# A nanobody against a Vibrio nereis lysozyme inhibitor domain

The nanobody covers a surface of β-strands and adjoining loops on a C-type lysozyme inhibitor domain-containing protein from Vibrio nereis. This surface mixes basic, acidic and nonpolar side chains with an exposed tyrosine. All structures and binding outcomes described here are computed, not measured.

Target sequence: MNSKWLTVGALASFVVGCAQSQHKTEYLTYHCEAEKSFEVAYFPEKESAILRVSGQPYPLIQVPSGSGARYILDDKTTAENAITLYTKGNEARLELEQSVYKNCKTD

Starting nanobody: EVQLVESGGGLVQPGGSLRLSCVGSGRTLRINPIGWYRQAPGQEPEFLARIIGARIADYADSVKGRFTISRDLAKSTVYLQMDYLKPEDTAVYYCNAFDEGRFDEAWGQGTQVTVSS

Predicted starting complex, target first:
Amino acid sequence: MNSKWLTVGALASFVVGCAQSQHKTEYLTYHCEAEKSFEVAYFPEKESAILRVSGQPYPLIQVPSGSGARYILDDKTTAENAITLYTKGNEARLELEQSVYKNCKTD
Amino acid sequence: EVQLVESGGGLVQPGGSLRLSCVGSGRTLRINPIGWYRQAPGQEPEFLARIIGARIADYADSVKGRFTISRDLAKSTVYLQMDYLKPEDTAVYYCNAFDEGRFDEAWGQGTQVTVSS
Repeated sequence: MNSKWLTVGALASFVVGCAQSQHKTEYLTYHCEAEKSFEVAYFPEKESAILRVSGQPYPLIQVPSGSGARYILDDKTTAENAITLYTKGNEARLELEQSVYKNCKTD
Repeated sequence: EVQLVESGGGLVQPGGSLRLSCVGSGRTLRINPIGWYRQAPGQEPEFLARIIGARIADYADSVKGRFTISRDLAKSTVYLQMDYLKPEDTAVYYCNAFDEGRFDEAWGQGTQVTVSS
């Protein structure tokens, strides 16, 4: 993964020792079959992500995976919906209730 | 690799019941979403039901109220209980899961269900 962690501590001129933790939060857009799409913001240091689909944000946590990465709904809420996001390289698959977003790719 | 095997199909009279089983390798059937589909000759596969986690289930409108999906975590088995069967339910029934290692879907070989007098 080639990352550009360039949110330099614009807010934190005094935060010299933690500059690398001051990244801009960026959403990656995934384009899927049938013109479906969703966005994900990843927070690697917290092993978490925020999924945004159809205007709705869903907090995700990373769980162990045999290949690539796997994220599930953070159940701190009382959400009834099951959500699983699988990622590998620039590819993804999102399972959201009855919907399956297939062959999803981001730049 | 994920391997799935369906069983429990057969010949049944209209109004009857069958319970299909999907047995899988590894932990796939314990934690991953598992779906059931059916396909009649010359038609596209039709989604029927999906179980997510232990208890969250979604159903296609065509089978809601007649079919029930469930999961037995101890046996790594997912079931499709089919009640009030009709001739139009005649098809090959498949279970399906996502194979993370291949990053692709895995399907069983299918089990035939025939509803006929």

Residues are numbered sequentially along each chain, not by an antibody scheme. In the starting binder, I31 and N32 of CDR1 meet target R70, while P33 rests on target E95. In CDR2, I52 and I56 lie against target A82, and R50, D58 and Y59 engage target Q98. In CDR3, F98 and F103 cover target Y86 and its neighbours, E100 pairs with target R70, and E105 pairs with target R93 and K102.

Each variant is made from, and compared with, the best design so far, called the reference.

## 1. N32S and G101D

With N32S in CDR1 and G101D in CDR3, the variant outperforms the starting design in silico and becomes the reference. Binder G101 only grazes target S67 and K88, whereas D101 hydrogen-bonds to both through its backbone and to the S67 backbone through its side chain. These gains may outweigh the loss of hydrogen bonds from binder N32 to target R70 and from binder E100 to target S65, though neither edit is tested alone.

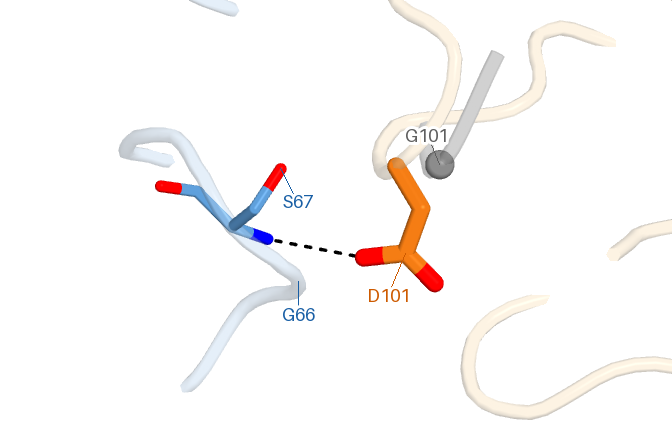
G101D beside target G66 and S67, with the old side chain gray, the new one orange and target residues blue. These views use one predicted model apiece and draw its polar contacts as dashes; a bond that most other predictions lack is treated as absent in the text.

## 2. F103I and E105Y

The CDR3 edits F103I and E105Y make the variant underperform by a wide margin, and no reliable complex is predicted. In the reference, binder F103 spreads over target Y86, T87, K88, E91 and A92, and binder E105 forms salt bridges with target R93 and K102. Losing the broad ring, the negative charge or both could be responsible.

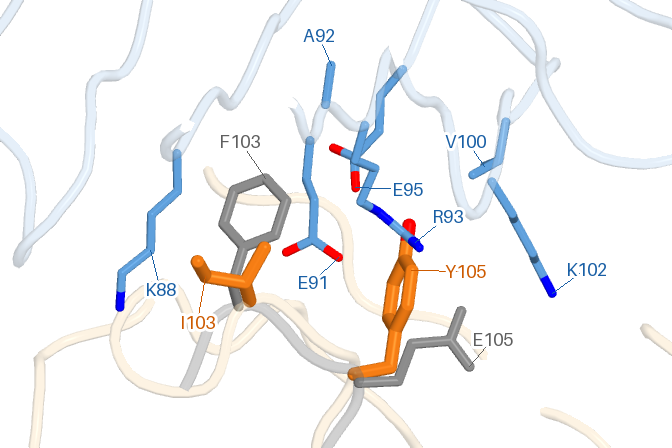
F103I and E105Y, overlaid on the reference pose, near target K88, E91, R93 and K102.

## 3. S32D and D101Y

Combining S32D with D101Y yields a variant that underperforms, with its placement on the target uncertain. Binder S32 has only glancing contacts with target R70 and Y86 to lose. Tyrosine at binder position 101 may be too bulky for the turn at target S67, but the new charge in CDR1 could also contribute.

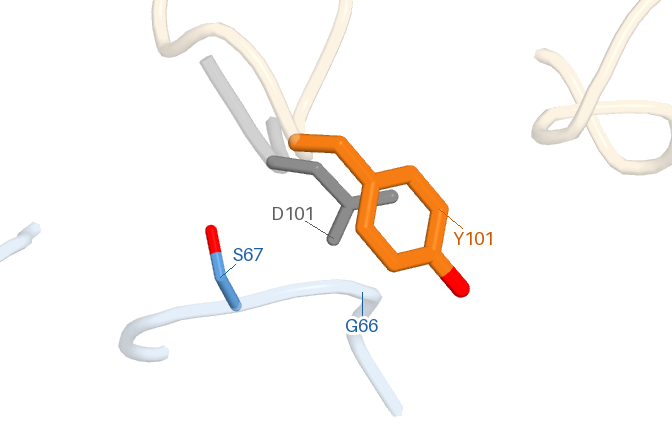
D101Y beside target G66 and S67.

## 4. I52E and D101G

I52E in CDR2, paired with the reversion D101G, underperforms in silico. The binder shifts, and its residue 52 leaves target E97 to pair with target R70 and rest on I72. Binder G101 keeps the backbone bond to target K88 but loses those to S67, and binder P33 leaves target E95. The new salt bridge apparently does not repay these losses.

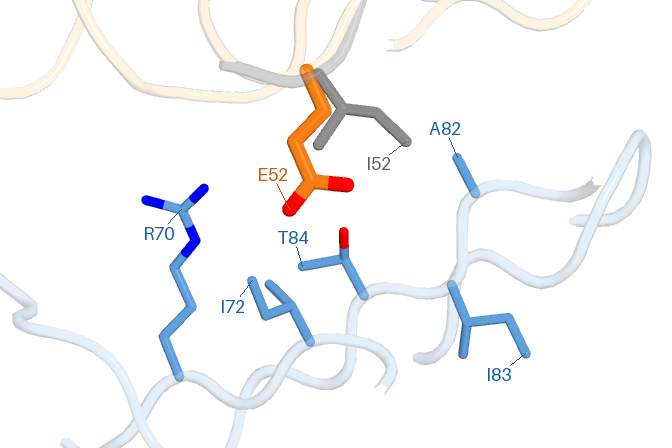
I52E, with the old binder overlaid on the new pose, near target R70, I72 and A82.

## 5. G53L and D101T

The variant carrying G53L in CDR2 and D101T underperforms severely and has no dependable binding pose. Leucine adds bulk where binder G53 just brushes target E80, and threonine replaces the carboxylate that bonds to the backbone of target S67. Either edit might disturb its loop.

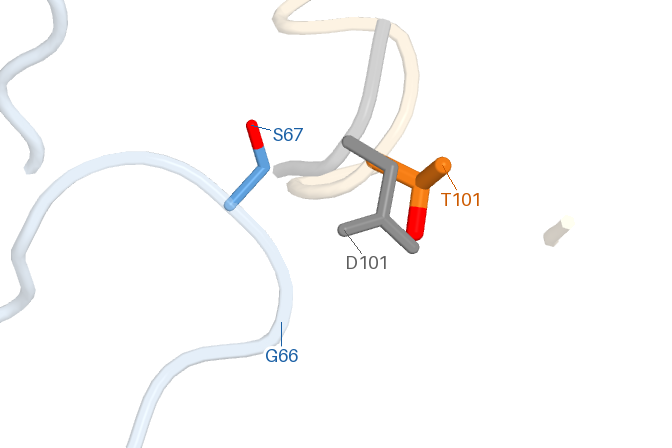
D101T next to target G66 and S67.

## 6. I52Q and G53Y

The adjacent edits I52Q and G53Y outperform the reference in silico, and both are kept. Where binder I52 leans on target E97, Q52 hydrogen-bonds to target T84 and the backbone of A82. Binder Y53 lays its ring against target I72, and binder S32 gains a hydrogen bond to target R70. An amide for the polar groups and a ring for the nonpolar side chain plausibly make a better joint fit.

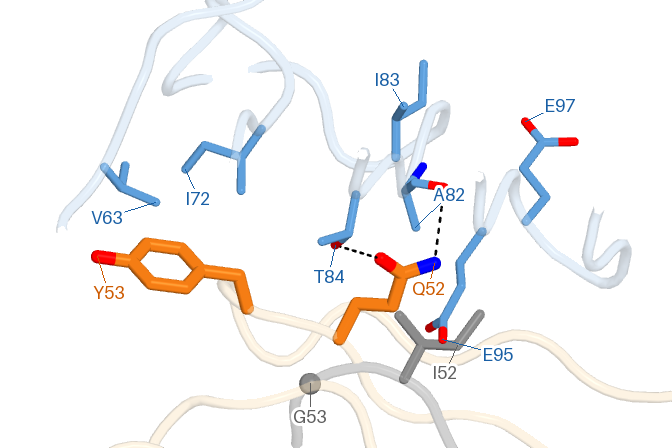
I52Q and G53Y among target I72, A82, T84 and E97.

## 7. Y53L, D101H and F103L

Together, Y53L, D101H and F103L underperform heavily, leaving no trustworthy model of the complex. The binder gives up the ring on target I72, the carboxylate at target S67 and the ring beside target Y86. Leucine is hydrophobic but lacks a flat aromatic face, which may matter at either site.

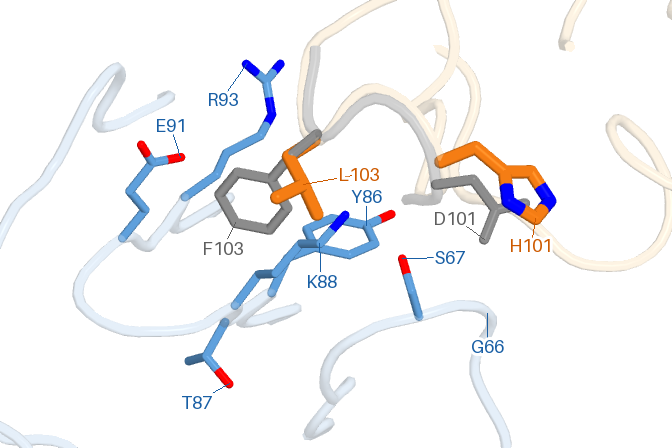
F103L and D101H, overlaid on the reference pose, near target S67, Y86, K88 and E91.

## 8. Q52I and D58R

With Q52I and D58R in CDR2, the variant underperforms. Binder R58 forms a salt bridge with target E97, a better charge match than aspartate offers. However, binder I52 cannot keep glutamine's hydrogen bonds to target A82 and T84, and binder P33, R50 and I56 also lose contacts. The losses seem to dominate.

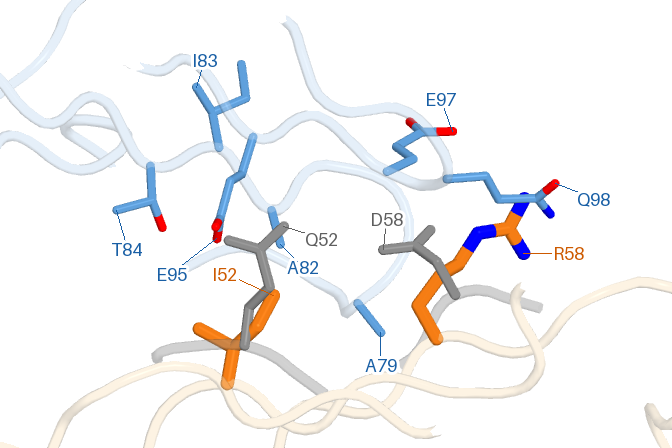
D58R and Q52I near target A82, T84, E97 and Q98.

## 9. R50N, Y59H and D101N

R50N, Y59H and D101N produce a variant that greatly underperforms in silico. Binder R50 pairs with target E95 and bonds to the backbone of E97 and Q98, whereas the short, neutral N50 hardly reaches this acidic patch. Binder N101 loses the bonds to target S67, while binder H59 retains the backbone bond to target Q98. Positions 50 and 101 are thus the likelier causes.

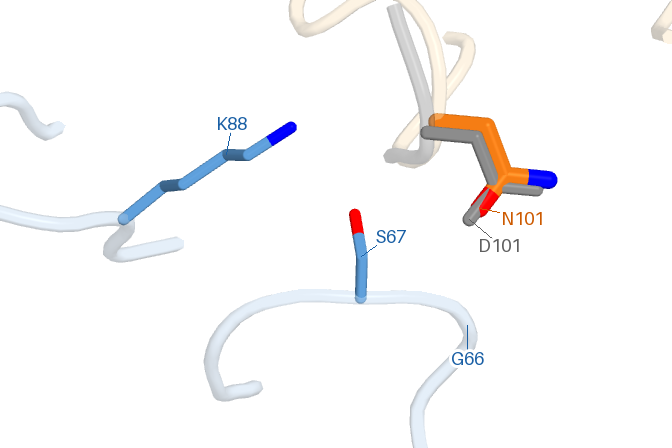
D101N beside target G66, S67 and K88.

## 10. R50I, I56F and E100R

The combination of R50I, I56F and E100R underperforms markedly, and its pose is unresolved. In the reference, binder E100 nestles against the target's S65–S67 loop and pairs with R70, so an arginine here would be expected to meet repulsion. The binder also loses its positive charge facing target E95 and gains bulk beside target A82.

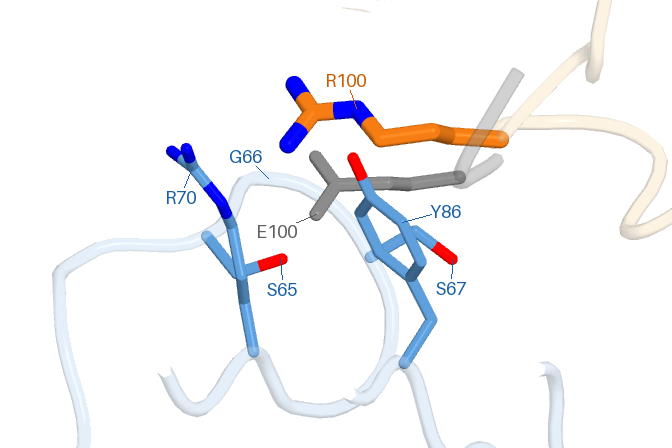
E100R among target S65, G66, S67, R70 and Y86.

## 11. L29G, Q52L and Y53G

When L29G in CDR1 accompanies Q52L and Y53G, the variant underperforms. Binder L52 loses the hydrogen bonds to target A82 and T84, binder G53 has no side chain to reach target I72, and the pose moves. Binder residue 29 makes no lasting contact in either form, so the CDR2 edits offer the more direct explanation.

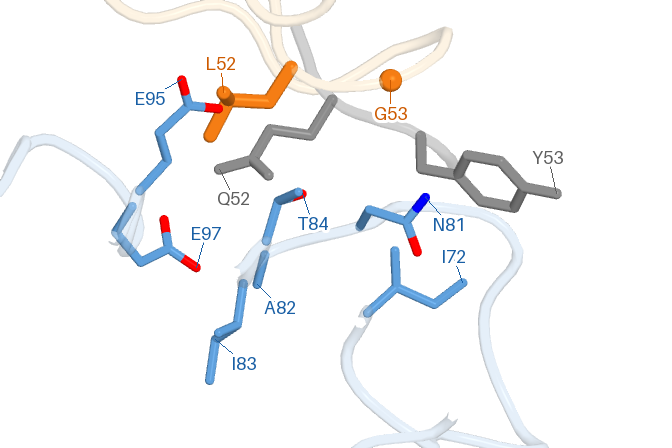
Q52L and Y53G near target I72, A82, T84 and E97.

## 12. E100Y and D101R

E100Y and D101R leave the variant underperforming by a large margin, without a credible docked arrangement. Both binder carboxylates at the target's S65–S67 loop disappear, including the partner of target R70. Larger neutral or positive side chains probably suit this loop and its basic surroundings poorly.

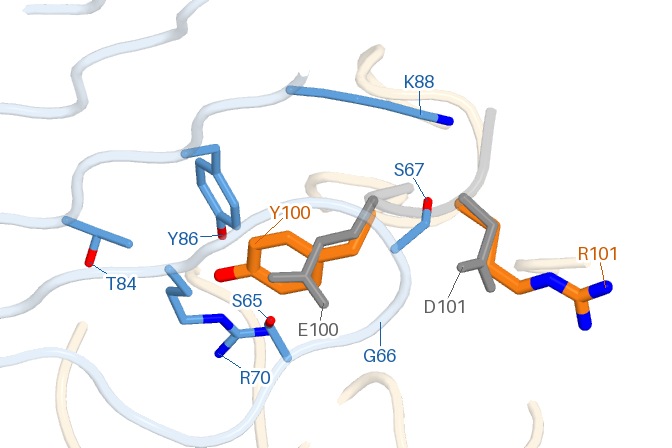
E100Y and D101R, overlaid on the reference pose, near target S67, R70, Y86 and K88.

## 13. Q52Y, D58R and D104K

The variant with Q52Y, D58R and D104K strongly outperforms in silico and becomes the reference. Binder Y52 trades glutamine's hydrogen bonds for bonds to the backbone of target L96 and E97, while its ring spans target A82, I83, E95 and E97. Binder R58 forms a salt bridge with target E97 and lies along A82 and Q98. Binder residue 104, in CDR3, has no persistent contact before or after.

D58R also appears in variant 8, which underperforms. This points toward tyrosine, or its pairing with arginine, as the source of the gain, although no edit is isolated.

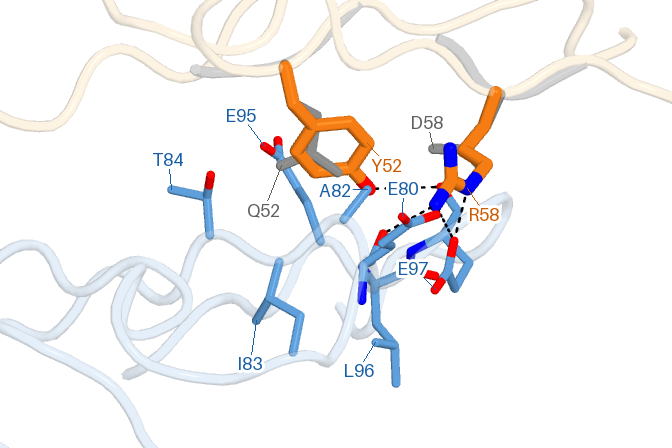
Q52Y and D58R among target A82, I83, E95, L96 and E97.

## 14. I31T and N96I

Adding I31T in CDR1 and N96I in CDR3 gives a variant that outperforms, and both edits carry forward. The edited sites do not explain why: binder T31 loses a backbone bond to target R70, and binder residue 96 has no stable contact in either form. The effect may be indirect, since binder R50 gains a salt bridge with target E95 and binder Y53 a bond to the backbone of target I83.

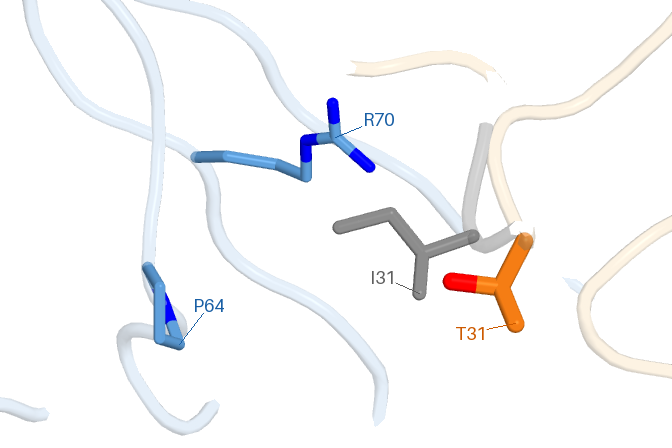
I31T beside target P64 and R70.

## 15. Y53P, E100F and F103M

With Y53P, E100F and F103M, the variant underperforms drastically and cannot be placed with confidence. The edits remove the binder's tyrosine at target I72 and I83, its charge opposite target R70 and its ring beside target Y86. Proline may also distort CDR2, and the individual costs are unknown.

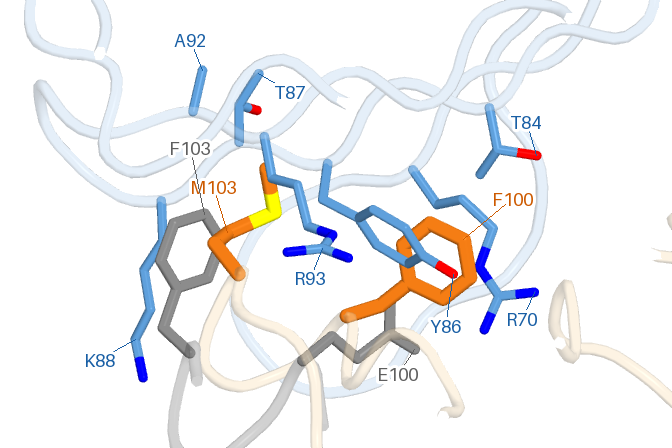
E100F and F103M, overlaid on the reference pose, near target R70, Y86, K88 and A92.

## 16. T31I and Y52L

The reversion T31I, combined with Y52L, underperforms sharply in silico. Binder residue 31 only skims target R70 either way. Binder L52 still touches target A82 but loses tyrosine's wider packing and its bonds to the target backbone, while binder P33 and R50 lose contacts with target E95. The missing ring and hydroxyl are the likelier cause.

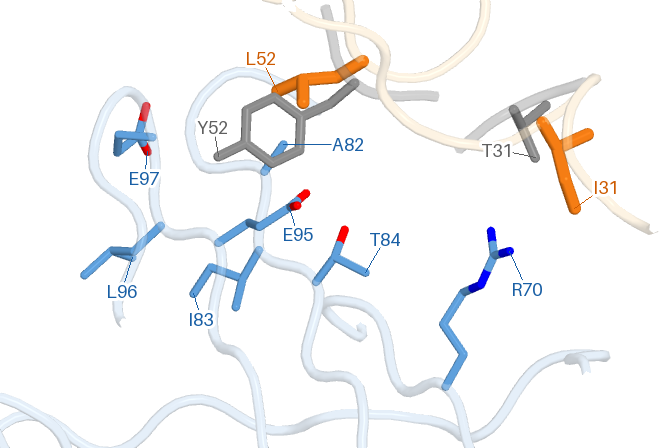
Y52L and T31I near target R70, A82, E95, L96 and E97.

## 17. Y52W and F98W

Enlarging two aromatic residues through Y52W and F98W makes the variant underperform. Binder W98 keeps the contacts with target Y86 and R93. Binder W52 retains tyrosine's packing partners but bonds to target T84 instead of the L96 and E97 backbone. Binder Y53 loses its hold on target I72 and I83, and binder R50 its salt bridge, suggesting that the larger ring unsettles its neighbours.

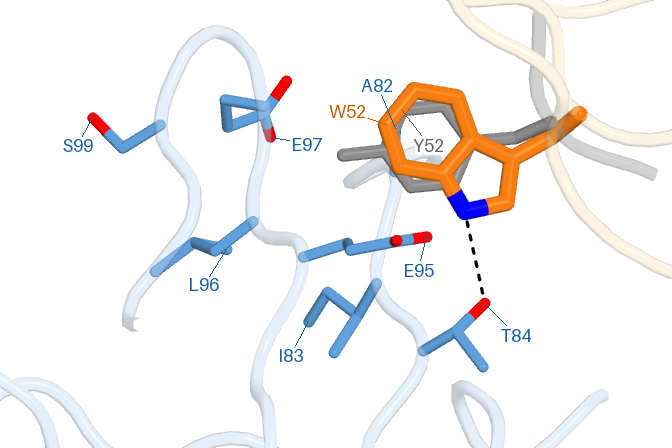
Y52W among target A82, I83, T84, E95 and E97.

## 18. S32T and D101S

S32T with D101S performs about level with the reference in silico, and neither edit is kept. Binder T32 preserves the hydrogen bond to target R70, as a similar hydroxyl might be expected to. Binder S101 keeps the backbone bond to target K88, but it and binder E100 lose their bonds to target S67. Those bonds appear dispensable here, so aspartate is not strictly required at binder position 101.

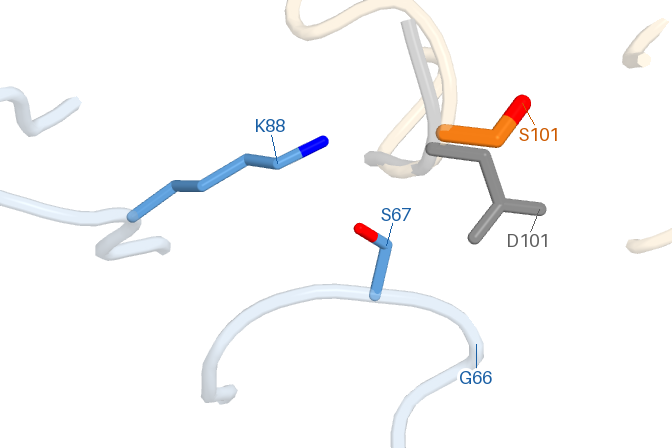
D101S beside target G66, S67 and K88.

## The resulting design

Variant 14 is the best overall and far outperforms the starting nanobody in silico, with a confidently predicted interface. Relative to the start, it carries I31T, N32S, I52Y, G53Y, D58R, N96I, G101D and D104K.

Final nanobody: EVQLVESGGGLVQPGGSLRLSCVGSGRTLRTSPIGWYRQAPGQEPEFLARIYYARIARYADSVKGRFTISRDLAKSTVYLQMDYLKPEDTAVYYCIAFDEDRFKEAWGQGTQVTVSS

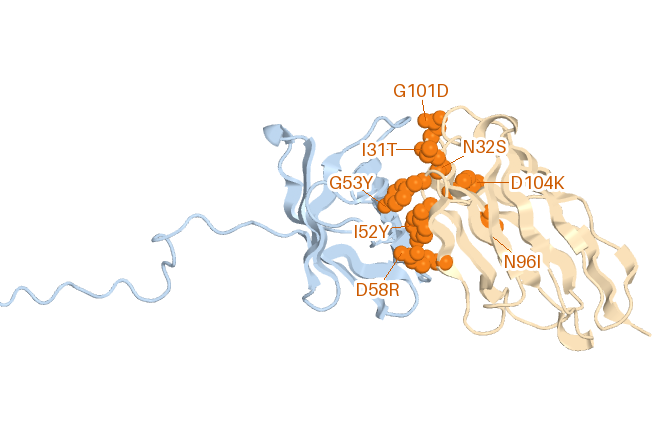
The whole final complex, with the target pale blue, the binder pale orange and side chains that differ from the start as orange spheres.

## What this target wants from a binder

In CDR2, the predictions favor tyrosine at position 52, where a ring can bridge target A82 and E95 while a hydroxyl reaches the target backbone. They also favor tyrosine at 53, against target I72, and arginines at 50 and 58, facing the acidic target residues E95 and E97.

In CDR3, the favored charge is negative, with binder E100 opposite target R70 and binder E105 opposite target R93 and K102. Phenylalanines at binder positions 98 and 103 cover the area around target Y86. Aspartate or serine suits binder position 101, and in CDR1 serine or threonine at 32 supplies a hydrogen bond to target R70.

The predictions disfavor variants that strip the charges from binder positions 50, 100 or 105, replace the rings at 53 or 103, put bulky residues at 101, or exchange Y52 for leucine or tryptophan. Because every variant combines edits, each preference is an inference about modelled binding.